# Side-chain requirements of a minibinder against a Capnocytophaga DUF6794 protein

A phenylalanine projects from a helix of the target, a DUF6794 domain-containing protein from Capnocytophaga. Methionines flank its ring, with acidic residues to one side and arginines to the other. A 92-residue minibinder faces this surface with its second and third helices.

Target sequence: MKKEKPKNLTECIQMLDKNLKKQDKEYLKTLTEDEFFMESHFTLGMGIRNEWIRNGNPELVKFFLDQGVKHPDDMSAMILTSYYRYLTNSND

Starting binder sequence: SIFEEYIKQLKEKRKELKKILKILNKADDSETTRLLKLYIKNMLSAINTVIEFLKDNLDAADDDDFKEIKKKAKNNFDDISRDFEKLLKLVQ

All structures and outcomes described here are computed predictions, and none has been measured experimentally.

Initially, binder helix 2 covers the target from Asp34 to Thr43, including the central Phe42, while helix 3 reaches target Met46, Arg49, Asn50, Arg54 and Asp73. Each step edits the parent, the best design so far, and edits are carried forward only if the variant improves on it.

## The hydrophobic patch and its borders

Step 1 combines L38K and A46M, which push predicted binding sharply downward. In the parent's helix 2, Leu38 rests against target Glu35 and Glu39, and Ala46 against target Phe42. The variant has no reliable bound arrangement. Lysine might seem suited to the glutamates, but it gives up leucine's branched nonpolar surface, while methionine may crowd the ring. Either edit could be responsible.

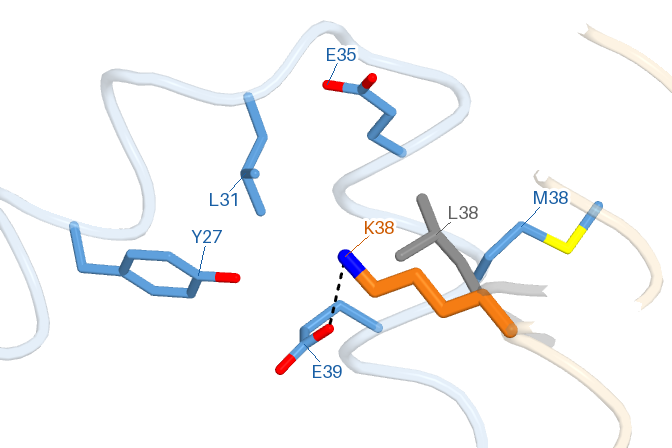
L38K beside target Glu35, Met38 and Glu39, with the old side chain gray, the new one orange and target residues blue. Only one of the repeated predictions is pictured each time, with dashes for its possible hydrogen bonds; only those that persist from model to model count as bonds in the text.

Step 2 introduces N76L in helix 3, and the complex is predicted to be about as tight as the parent's. Leucine keeps the asparagine's contact with target Met46 but cannot hydrogen-bond to target Asn50. Elsewhere, binder Leu38, Ile80 and Arg82 gain contacts with target Met38, Met46 and His71, respectively, while binder Asn42 loses its hydrogen bonds to the target backbone. These changes may cancel, and the edit is not kept.

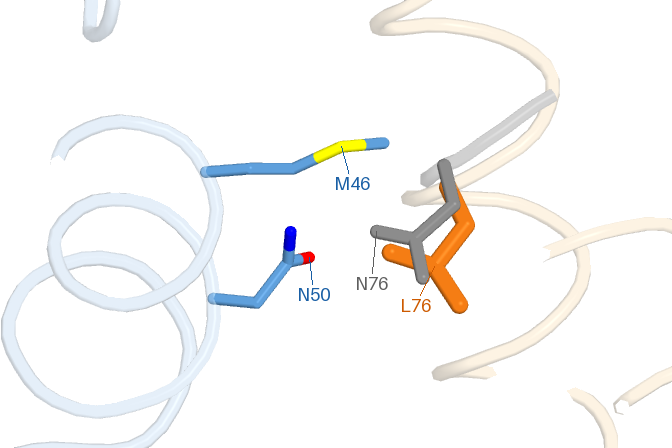
N76L with target Met46 and Asn50.

Step 3 pairs L38Y with E68M, and computationally this binder compares very unfavorably with the parent. Before the edits, binder Leu38 lies against target Glu35 and Glu39, whereas binder Glu68 only grazes target Asn55. Afterward, the binder cannot be placed with confidence. A bulky ring at the more engaged position is the likelier cause, although the pairing leaves this open.

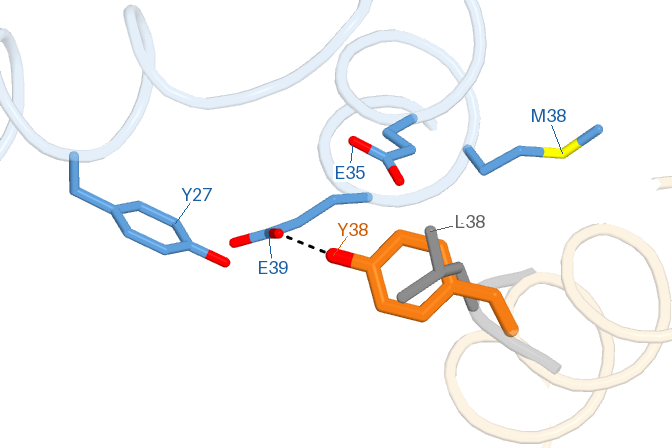
L38Y among target Tyr27, Glu35, Met38 and Glu39.

What Y39T produces in step 4 is much weaker predicted binding. Binder Tyr39 lies across target Met38 and Phe42, and no dependable complex emerges with threonine. The short, β-branched side chain probably cannot fill the space left by the ring, and it is also less suited to a helix.

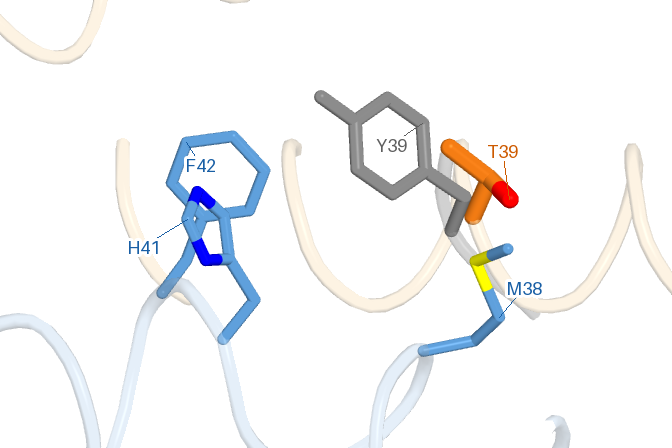
Y39T superimposed on the parent's pose, with target Met38, His41 and Phe42.

In step 5, E68D leaves predicted binding essentially where it was. Shortening this helix 3 side chain preserves its charge and removes only a glancing contact with target Asn55, which apparently contributes little. The parent is retained.

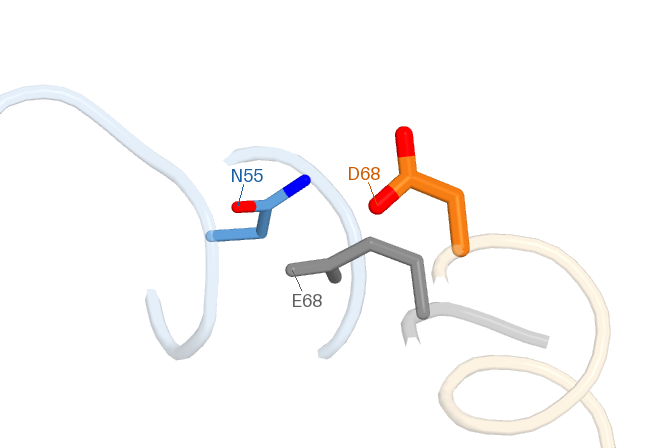
E68D near target Asn55.

Step 6 makes L38H and R82Y, giving a complex expected to be less tight than the parent's. Histidine replaces the leucine beside target Glu35 and Glu39. Tyrosine replaces an arginine that forms a salt bridge with target Asp73 but also sits near the like-charged target Arg54. The variant's placement is uncertain, and poorer packing, the missing salt bridge or both could account for the decline.

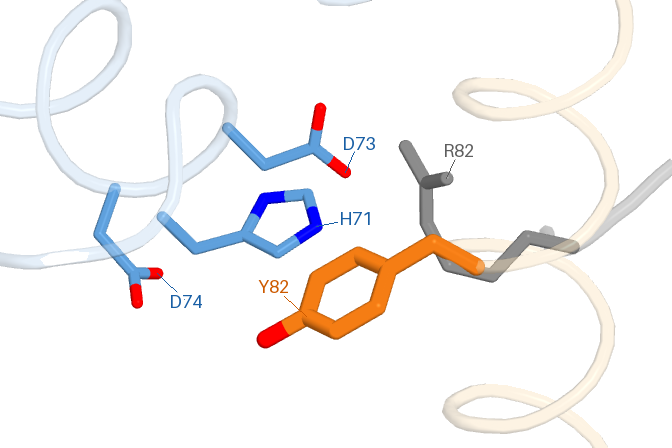
R82Y with target His71, Asp73 and Asp74.

In step 7, the binder carrying R34M and L38H is computed to bind far less favorably than the parent. Methionine cannot reproduce the salt bridge from binder Arg34 to target Glu35, a residue that binder Leu38 also contacts, and no convincing interface results. The loss exceeds that in step 6, perhaps because both edits now disturb the same acidic edge.

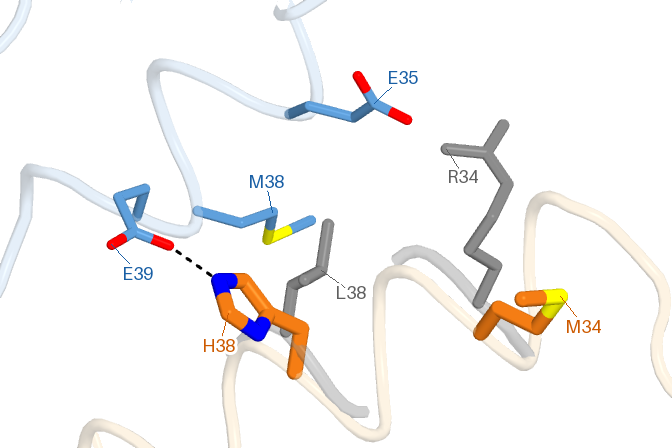
L38H and R34M opposite target Glu35, Met38 and Glu39.

## The center of the site and the helix 3 flank

The result of N42S in step 8 is tighter predicted binding. Binder Asn42 presses against target Met38, Glu39 and Phe42, and hydrogen-bonds to target Thr43 and the backbone of Glu39, His41 and Phe42. Serine retains only the packing against target Glu39 and the backbone bonds to Glu39 and Phe42. A smaller polar group may sit more easily this close to the target's main chain, with less cost for shedding water. The variant becomes the parent.

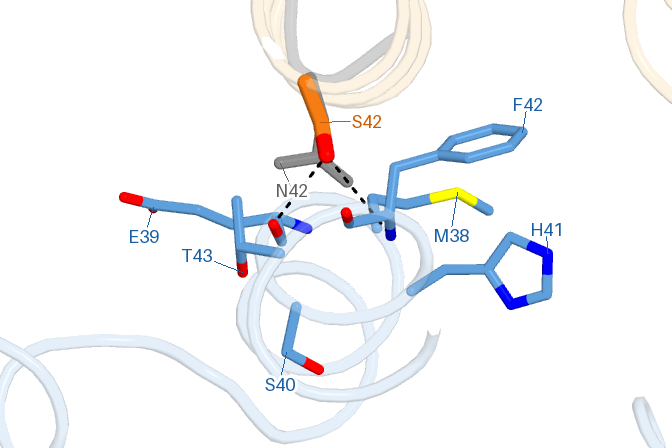
N42S against the target segment from Met38 to Thr43.

In step 9, A46Y drives predicted binding steeply down. Binder Ala46 nestles against target Phe42 and Met46 in the parent, whereas the tyrosine variant finds no well-defined position. The likely explanation is steric, since a space that suits a methyl group need not admit an aromatic ring, however hydrophobic its walls.

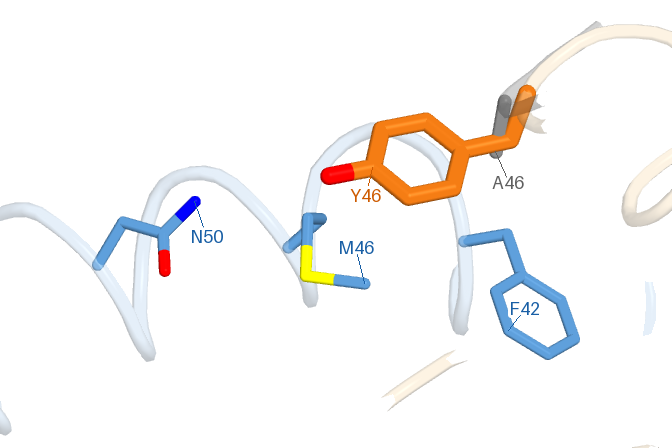
A46Y with target Phe42, Met46 and Asn50.

Step 10 introduces K72D in helix 3, and the modelled complex is less tight than the parent's. The lysine's salt bridge with target Glu51 gives way to neighboring negative charges. Aspartate gains a hydrogen bond to target Asn55, but binder Ser42 loses its bond to the backbone of target Phe42. The new bond seems insufficient to offset the charge reversal.

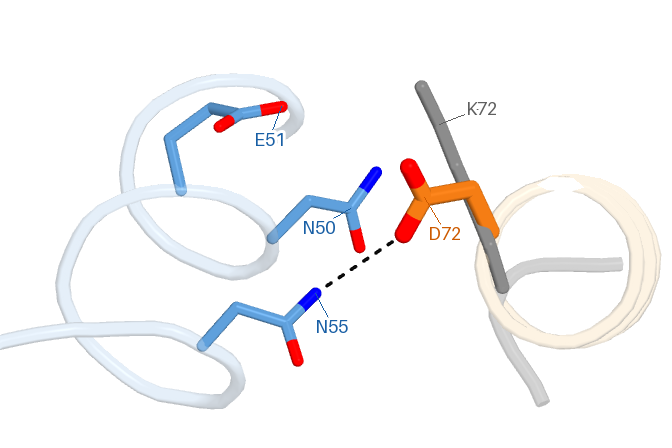
K72D beside target Asn50, Glu51 and Asn55.

Computationally, the D79W binder of step 11 fares far worse than the parent. Binder Asp79 forms salt bridges with target Arg49 and Arg54, and with tryptophan there is no trustworthy bound structure. The edit removes a charge lying near target Asp73, but any relief is probably outweighed by the lost bridges and added bulk.

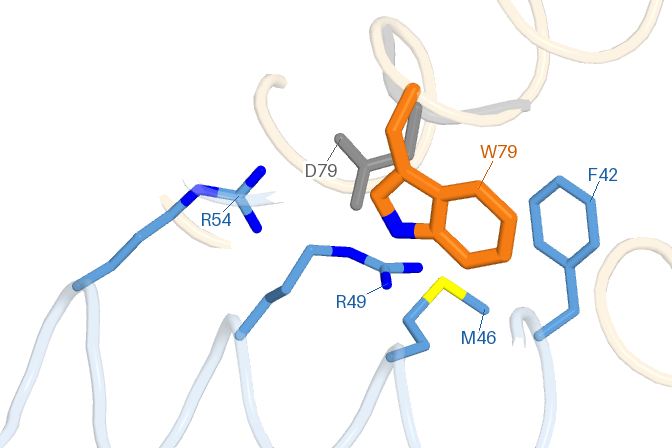
D79W superimposed on the parent's pose, with target Phe42, Met46, Arg49 and Arg54.

What M43V yields in step 12 is a large drop in predicted affinity. Binder Met43 reaches from helix 2 to target Phe42, and the valine variant does not settle into a clear complex. Valine is also nonpolar, so the loss suggests that methionine's length and flexibility matter, possibly along with its greater preference for helices.

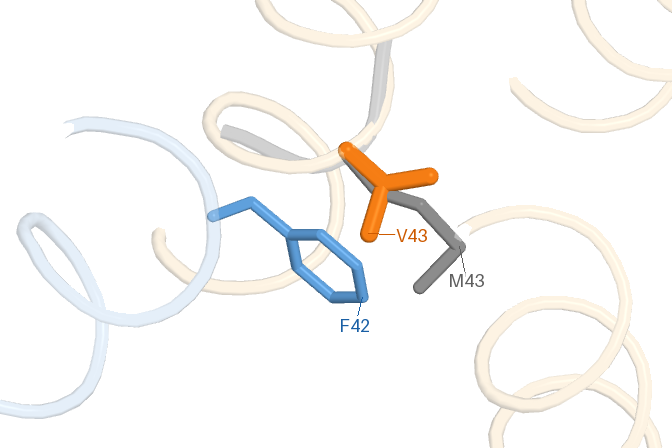
M43V next to target Phe42.

## The acidic edge and the polar face of helix 3

In step 13, L38P sends predicted binding far below the parent's. Binder Leu38 contacts target Glu35 in the parent, and the variant cannot be reliably positioned. Proline lacks the backbone amide hydrogen that a helix needs and may distort helix 2, so this result says little about leucine's own contact.

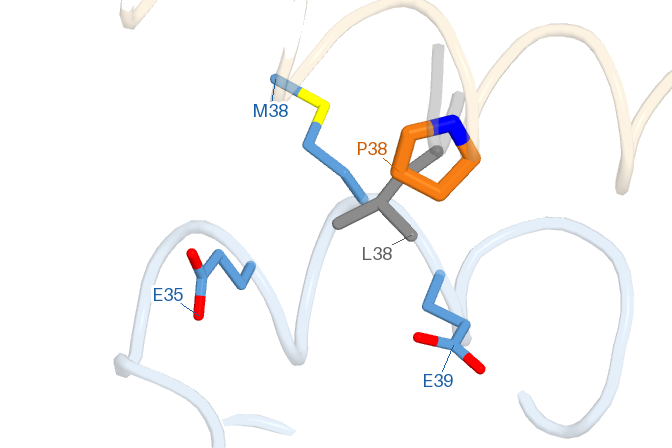
L38P with target Glu35, Met38 and Glu39.

Step 14 combines N76R and D83I, and the complex is predicted to hold less tightly than the parent's. Binder Arg76 stays against target Met46 but trades a hydrogen bond with Asn50 for a salt bridge with Glu51. Binder Ile83 touches target His41 and Phe42, without the aspartate's hydrogen bond to His41 or its charge near Asp73. New contacts appear elsewhere, including binder Tyr39 with target His41, but binder Ser42 loses its backbone bond to target Phe42 and binder Asn75 leaves target Arg54. These mixed changes identify no single cause.

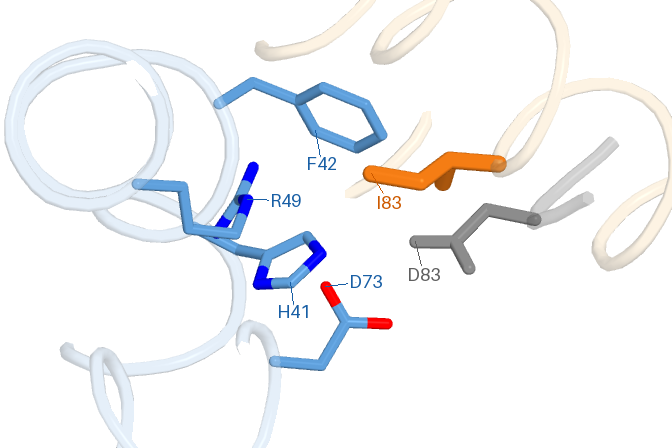
D83I among target His41, Phe42, Arg49 and Asp73.

In step 15, the binder carrying N76H and R82T is computed to bind much less favorably than the parent. The parent's Asn76 touches target Met46 and hydrogen-bonds to target Asn50, and its Arg82 pairs with target Asp73. The variant's interface is too uncertain to read. As in step 6, a decline accompanies removal of binder Arg82, but neither step isolates it.

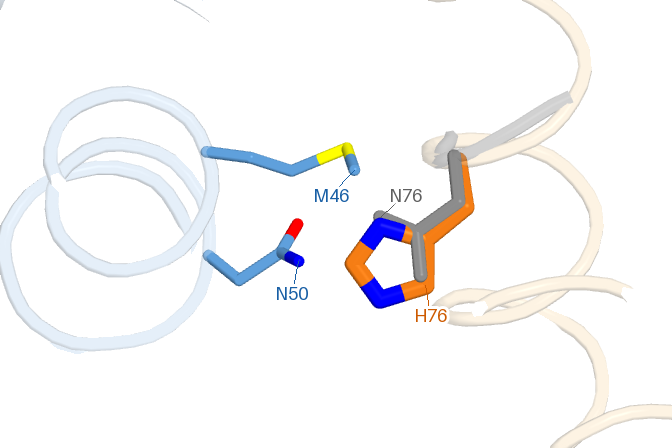
N76H superimposed on the parent's pose, with target Met46 and Asn50.

What N75D and D83S produce together in step 16 is stronger predicted binding. Binder Asp75 keeps the asparagine's contact with target Arg54 and adds a salt bridge to it. Binder Ser83 remains against target Phe42, giving up the hydrogen bond to target His41 but also the like charge near target Asp73. Binder Tyr39 gains contact with that histidine. Better charge matching at either edited position could explain the gain, and both edits pass into the new parent.

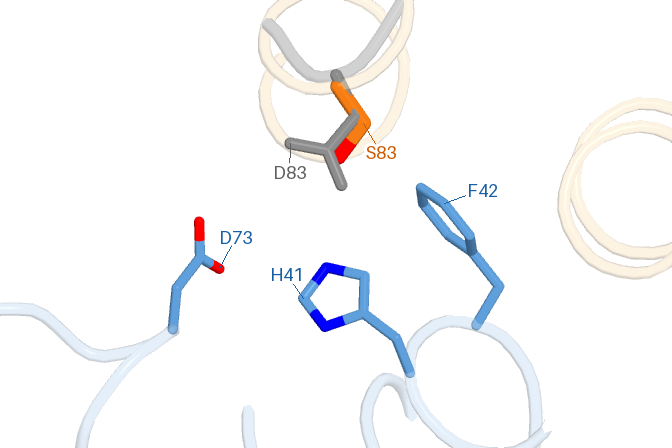
D83S with target His41, Phe42 and Asp73.

## The surface around target Met38

In step 17, Y39F moves predicted binding upward. Phenylalanine meets target Met38, His41 and Phe42 just as tyrosine does, so the contacts alone do not explain the improvement. Taken with step 4, the result suggests that the ring is useful, while the hydroxyl may be costly to bury in this largely nonpolar setting. The edit is kept.

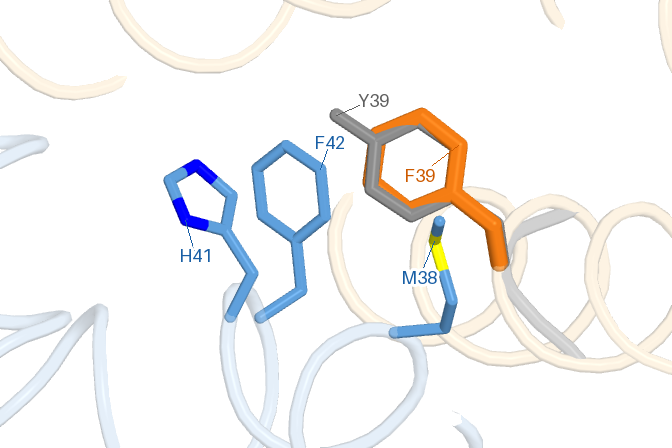
Y39F against target Met38, His41 and Phe42.

Step 18 pairs L35A with L38I, and the modelled complex is far weaker than the parent's. Binder Leu35 covers target Asp34, Glu35 and Met38, whereas alanine scarcely reaches Met38. Binder Ile38 keeps the contact with target Glu35 and extends to Met38 and Glu39. Lost coverage at binder position 35 is a plausible cause, although β-branching at position 38 may also contribute. Neither edit is kept.

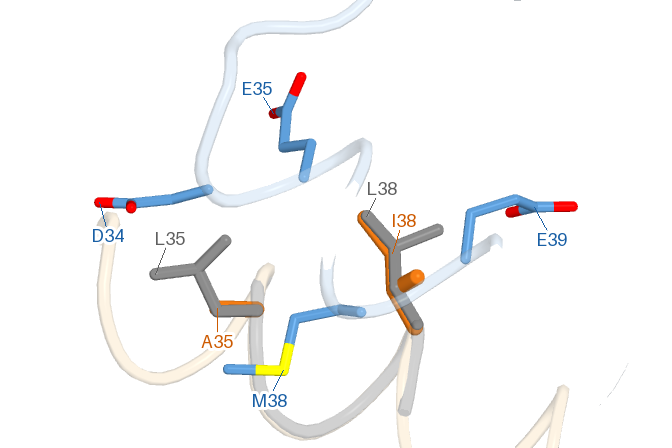
L38I and L35A facing target Asp34, Glu35, Met38 and Glu39.

## The interface as a whole

The best design is the step 17 variant, carrying Y39F, N42S, N75D and D83S. Its interface is confidently modelled, and it is predicted to bind far better than the starting design.

Final binder sequence: SIFEEYIKQLKEKRKELKKILKILNKADDSETTRLLKLFIKSMLSAINTVIEFLKDNLDAADDDDFKEIKKKAKDNFDDISRSFEKLLKLVQ

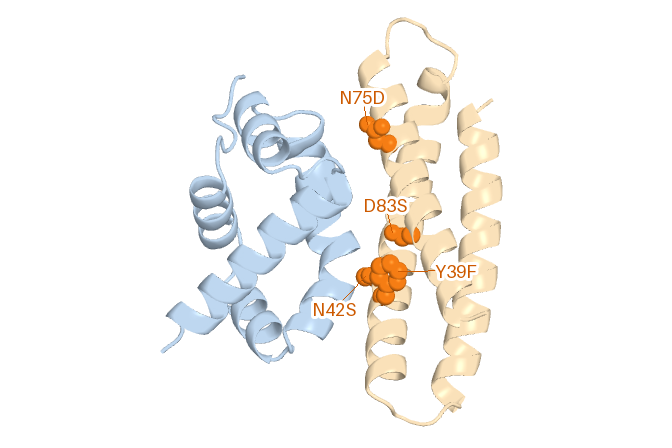
The final complex, with the target pale blue, the binder pale orange and the side chains changed by Y39F, N42S, N75D and D83S as orange spheres.

The predictions favor a closely fitted, mostly nonpolar surface over target Met38, Phe42 and Met46. On the binder, this means a phenyl ring at position 39, a long, flexible side chain at 43 and a small one at 46, with Ile80 adding contact from helix 3. Serine is preferred to asparagine at binder position 42, probably for its size, since its backbone hydrogen bonds do not persist in the final model. Binder Leu35 and Leu38 cover the acidic edge, and every variant that replaces either fares worse, although most carry another edit.

Along binder helix 3, the predictions favor matched charges: aspartates at 75 and 79 facing the target's arginines, lysine over aspartate at 72, and a small neutral residue at 83, which is supported only jointly with Asp75. Binder Arg82 appears worth keeping opposite target Asp73, while binder positions 68 and 76 tolerate aspartate and leucine, respectively. The changes to avoid on the binder are bulky rings at 46 or 79, short branched side chains at 39 or 43, proline within helix 2, and a negative charge facing target Glu51.